# Nanobody substitutions against a Chloroflexota response regulatory domain

The target is a response regulatory domain-containing protein from Chloroflexota.

Target sequence: MTRVFLADSQPDVRSAMRLLLKDLNMQVVGDAADWPTTLSQAFGTQPDLLVVDWDLIPHDTSLRELRATCPAAVVIVLISHLDARKQAALSAGADSFISKGDTPVRIAERLRAAAANIIQP

Starting nanobody, numbered sequentially: QVQLVETGGGLVQPGGSLKLSCAASGSTFIIWRMGWYRQAPGKQRELVATMTILGSIKSEDSVKGRFTISRDNAKNTVYLQMNSLKPEDTAVYYCNAQQWSGVLTDYWGQGTQVTVSS

Every structure and binding outcome here comes from computation rather than experiment.

## Step 1: G55R

Introducing G55R into the binder's CDR2 greatly raised its predicted affinity. The starting nanobody could not be placed reliably on the target. In the variant, R55 hydrogen-bonded to target Q10, formed a salt bridge with D12 and lay against V13. A long, positively charged side chain probably supplied an anchor that glycine could not. This became the working design.

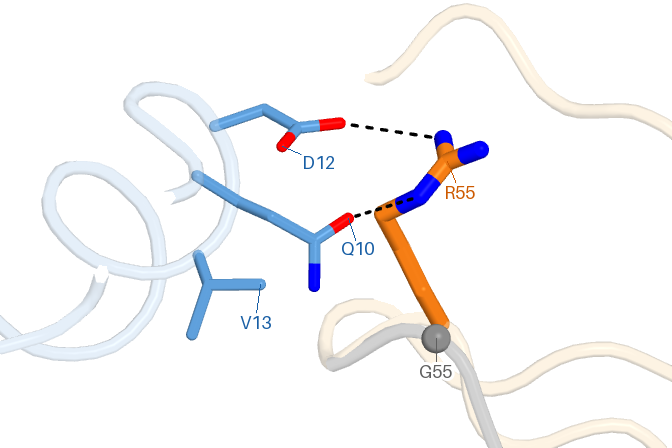
G55R beside target Q10, D12 and V13, with the old side chain gray, the new one orange and target residues blue. Only one of the repeated predictions is pictured each time, with dashes for its possible hydrogen bonds; the discussion ignores those that don't recur across predictions.

## Step 2: L54G

In silico, the L54G variant's affinity fell far below that of the working design. Binder L54, in CDR2, had rested against target M17 and K100, and with glycine no dependable binding mode emerged. Losing that hydrophobic contact, perhaps along with loosening the loop, was the likely cause. Leucine stayed.

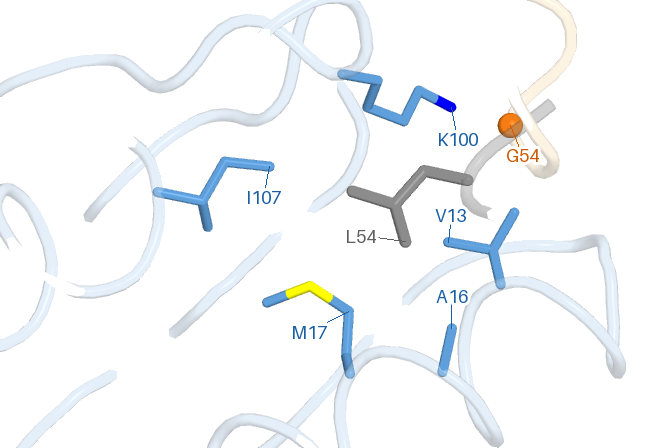
L54G with target V13, A16, M17, K100 and I107.

## Step 3: S56T+W100M

Variant S56T+W100M showed a large predicted loss in affinity and was dropped. Binder S56 in CDR2 had touched target K100, while binder W100 in CDR3 had covered target P104 and V105. The variant's placement was uncertain. Methionine lacks the flat face that suits proline, and threonine adds branching near the backbone, but either could have been responsible.

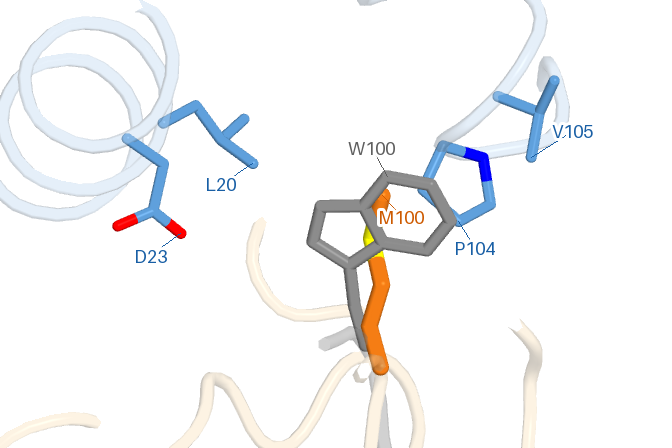
W100M with target L20, D23, P104 and V105.

## Step 4: W32F

In a word, the prediction for W32F was worse. Binder W32, in CDR1, had hydrogen-bonded to the backbone of target D102 and contacted T103, P104 and I107. The variant bound in a different pose, with F32 against target L19, L20, D23 and P104. Phenylalanine lacks tryptophan's hydrogen-bond donor, which may have mattered in this background. W32 was retained.

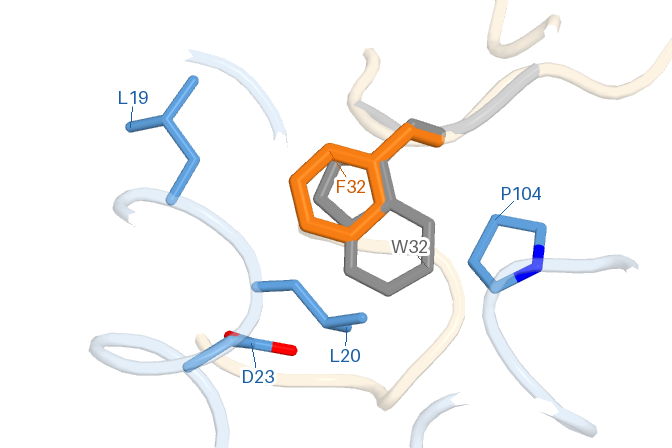
W32F near target L19, L20, D23 and P104, with the old binder laid onto the new pose.

## Step 5: I30T+L54P

Introducing I30T+L54P sharply lowered predicted affinity. Binder I30, in CDR1, had met target L19 and L20, and binder L54 had met M17 and K100. The variant found no convincing fit and was discarded. Threonine brings polarity to a leucine patch and proline constrains the backbone, though their effects could not be separated.

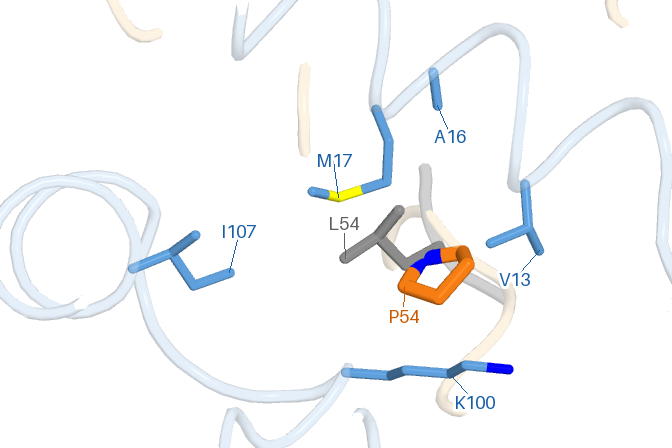
L54P with target V13, A16, M17, K100 and I107, the variant laid onto the earlier design's pose.

## Step 6: L104Y

The L104Y variant's computed affinity declined relative to the working design. Binder L104, in CDR3, had touched target P104, and tyrosine reached T103 as well. Meanwhile, binder W32 lost its hydrogen bond to the target's D102 backbone and its contact with T103. The larger ring may have crowded its neighbor, and leucine was kept.

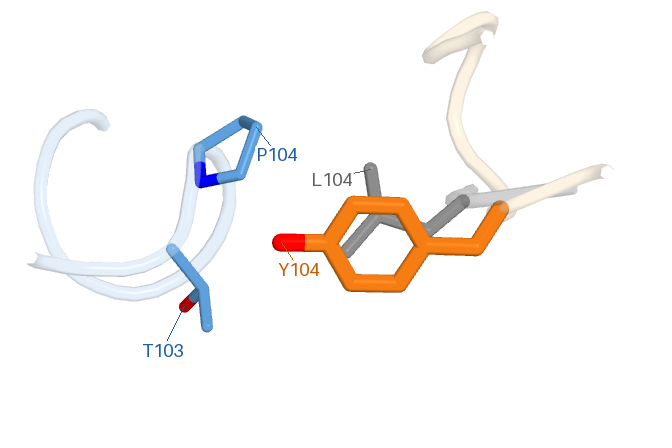
L104Y beside target T103 and P104.

## Step 7: L54K+L104I

For L54K+L104I, the model gave a steep loss in affinity. The binder's two leucines had contacted target M17 and K100 from position 54 and P104 from position 104, but the variant had no trustworthy pose. A lysine beside target K100 could be repelled, while isoleucine alters the shape presented to P104. Neither was tested alone or carried forward.

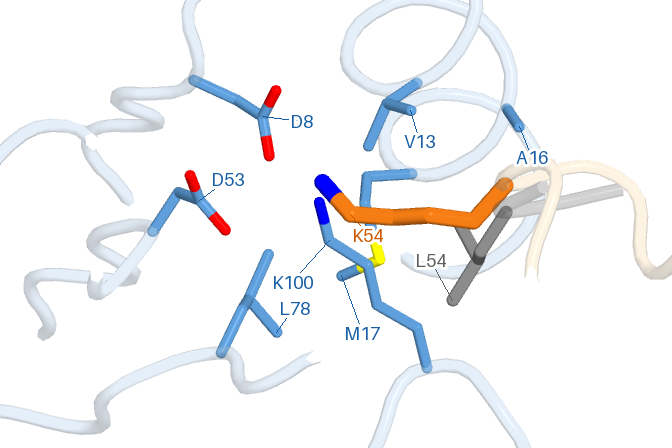
L54K near target M17, K100 and surrounding residues, the variant laid onto the earlier design's pose.

## Step 8: I53L+L54K

The computed verdict on I53L+L54K was much worse. Binder I53, in CDR2, had sat against target A16, next to L54's contacts with M17 and K100. Again the complex could not be modelled with confidence. L54K was shared with the previous step, making the added charge the main suspect. The working design was unchanged.

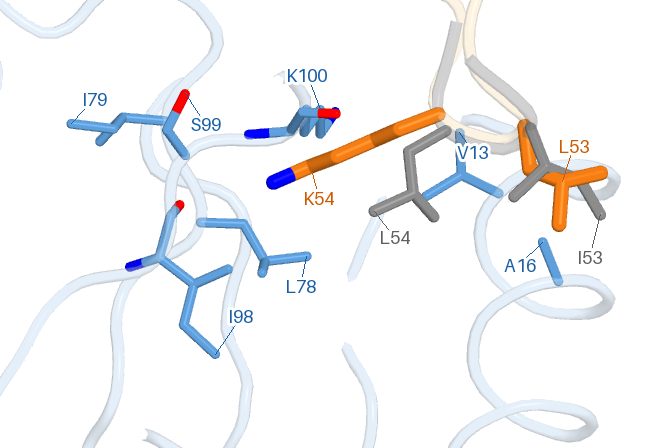
I53L+L54K near target V13, A16 and K100, the variant laid onto the earlier design's pose.

## Step 9: S56W

Introducing S56W raised the binder's predicted affinity. Serine had reached only target K100, whereas tryptophan spread across the loop residues S80, K100 and G101. Binder W32 lost its D102 hydrogen bond and T103 contact, as it had with L104Y, but here the broad new ring apparently more than compensated. S56W joined G55R in the working design.

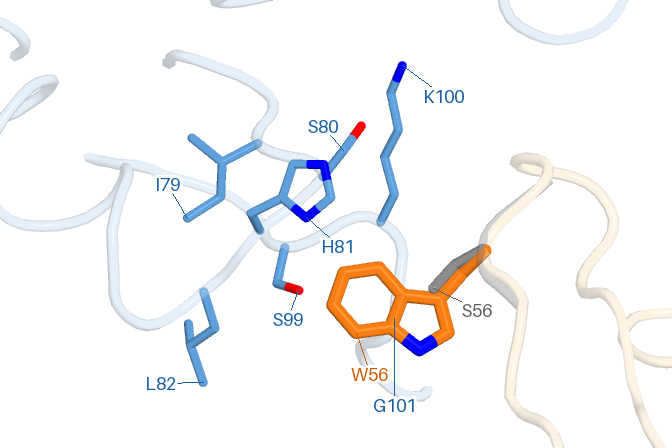
S56W with target S80, K100, G101 and their neighbors.

## Step 10: L54F

In silico, L54F bound less well than the working design. Phenylalanine kept leucine's contacts with target M17 and K100 and added V13, A16 and I107. Those contacts do not explain the decline, though a rigid ring may fit this space less comfortably. L54 remained.

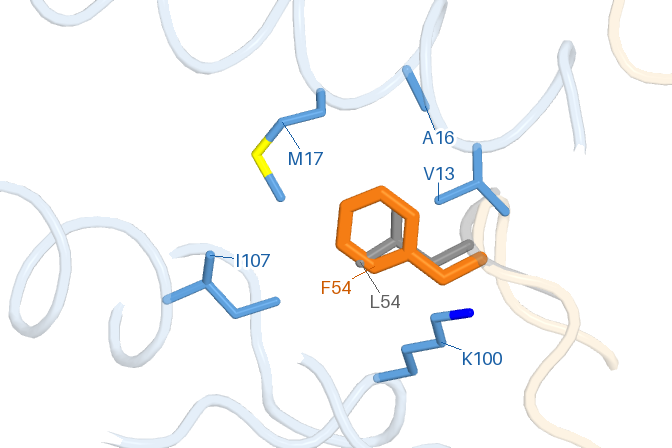
L54F among target V13, A16, M17, K100 and I107.

## Step 11: I30L+T52N

Variant I30L+T52N brought a predicted gain in affinity. By now binder I30 contacted only target L19, and leucine reached both L19 and L20. In CDR2, T52 had only grazed target K100, whereas asparagine hydrogen-bonded to its backbone. Both changes looked useful, but the credit could not be divided. Both entered the working design.

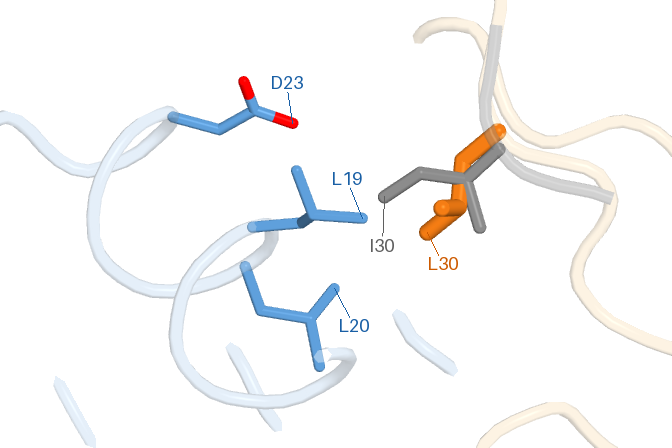
I30L beside target L19, L20 and D23.

## Step 12: W32F+Q98E

Summed up, W32F+Q98E was predicted to be far worse. Binder W32 had been lying against target L20, P104 and I107, while Q98 in CDR3 made no consistent contact with the target. The variant, with a smaller ring and an added negative charge, lacked a credible binding mode and was set aside.

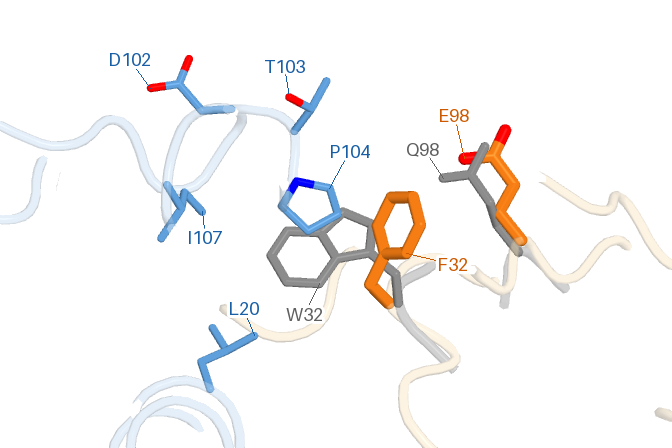
W32F+Q98E with target L20, D102, T103, P104 and I107, the variant laid onto the earlier design's pose.

## Step 13: W32F

Introducing W32F alone left predicted affinity about the same. Phenylalanine held on to target P104 and I107 but lost L20. Unlike in step 4, tryptophan had no D102 hydrogen bond to give up, which may explain the tolerance. This also implicated Q98E, alone or combined with W32F, in the previous loss. The working design kept W32.

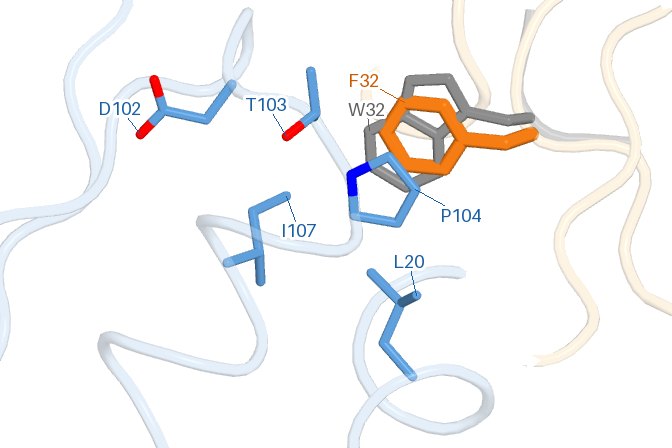
W32F with target L20, D102, T103, P104 and I107.

## Step 14: I53L

The I53L variant's modelled affinity was on par with the working design. Leucine touched target A16 just as isoleucine had, suggesting that either aliphatic shape served. That strengthened the case against L54K in step 8, although the background had since changed. I53 stayed.

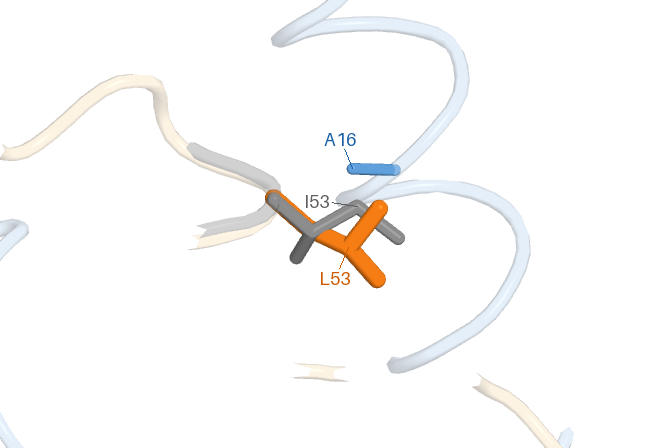
I53L against target A16.

## Step 15: W32M

Variant W32M showed a large computed loss in affinity and was not adopted. Methionine retained tryptophan's contacts with target L20 and P104 but missed I107, while binder L30 gained a contact with target D23. Since phenylalanine had been tolerated in this same background, an aromatic ring reaching I107 seemed to be what mattered.

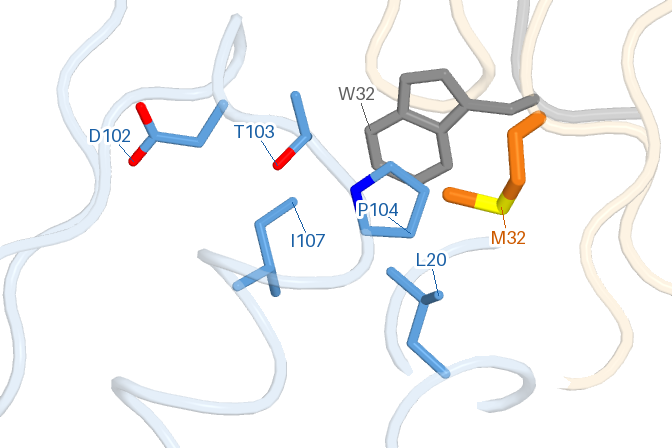
W32M with target L20, D102, T103, P104 and I107.

## Step 16: L30K

The prediction for L30K came out much worse. Lysine formed a salt bridge with target D23 but gave up leucine's contacts with L19 and L20. An ion pair, probably exposed to water, seemed a poor trade for covering that hydrophobic patch. L30 was retained.

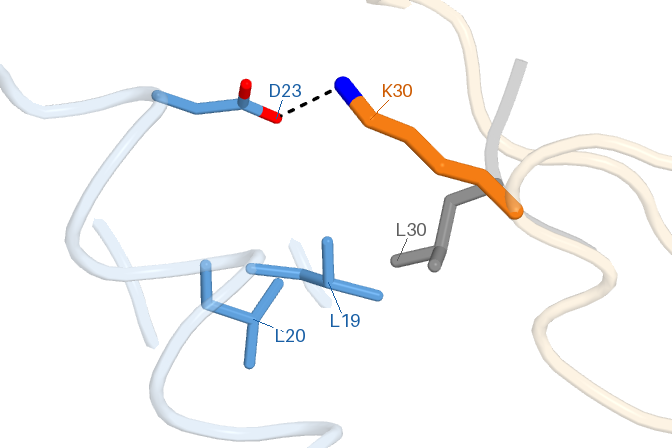
L30K beside target L19, L20 and D23.

## The final design

The best design carried I30L+T52N+G55R+S56W. It had a confidently modelled interface and far better predicted binding than the start.

Final sequence: QVQLVETGGGLVQPGGSLKLSCAASGSTFLIWRMGWYRQAPGKQRELVATMNILRWIKSEDSVKGRFTISRDNAKNTVYLQMNSLKPEDTAVYYCNAQQWSGVLTDYWGQGTQVTVSS

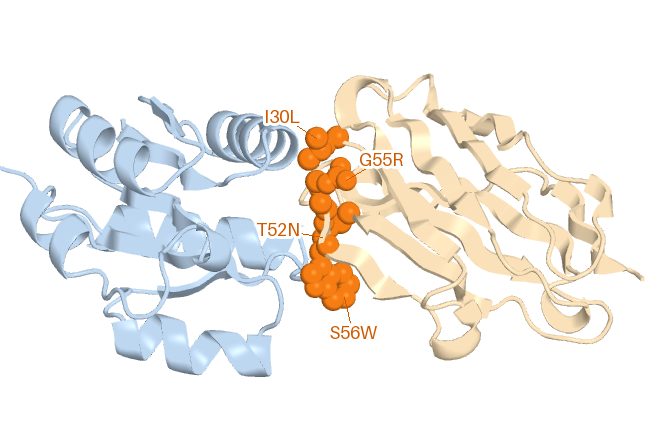
The final complex, with the target pale blue, the binder pale orange and side chains that differ from the start as orange spheres.

## What this target wants

The predictions favor a largely hydrophobic interface with well-placed polar anchors, much of it in CDR2. Binder R55, the clearest gain, pairs with target D12 and Q10. Binder W56 spans target S80, K100 and G101, and N52 bonds to the K100 backbone, though its benefit was seen only alongside I30L. Against target M17 and K100, binder position 54 favors leucine, while position 53 accepts isoleucine or leucine against A16.

In CDR1, the models favor an aliphatic residue at position 30 over target L19 and L20, and an aromatic one at 32 against P104 and I107. Tryptophan is the safer choice there, since phenylalanine matched it in only one background. In CDR3, binder W100 and L104 both meet target P104, with W100 also covering V105.

The predictions argue against glycine or phenylalanine at binder position 54, lysine at 30, methionine at 32 and tyrosine at 104. L54K and Q98E are also suspect, on evidence from paired substitutions. Extra contacts or a new salt bridge did not by themselves ensure better predicted binding.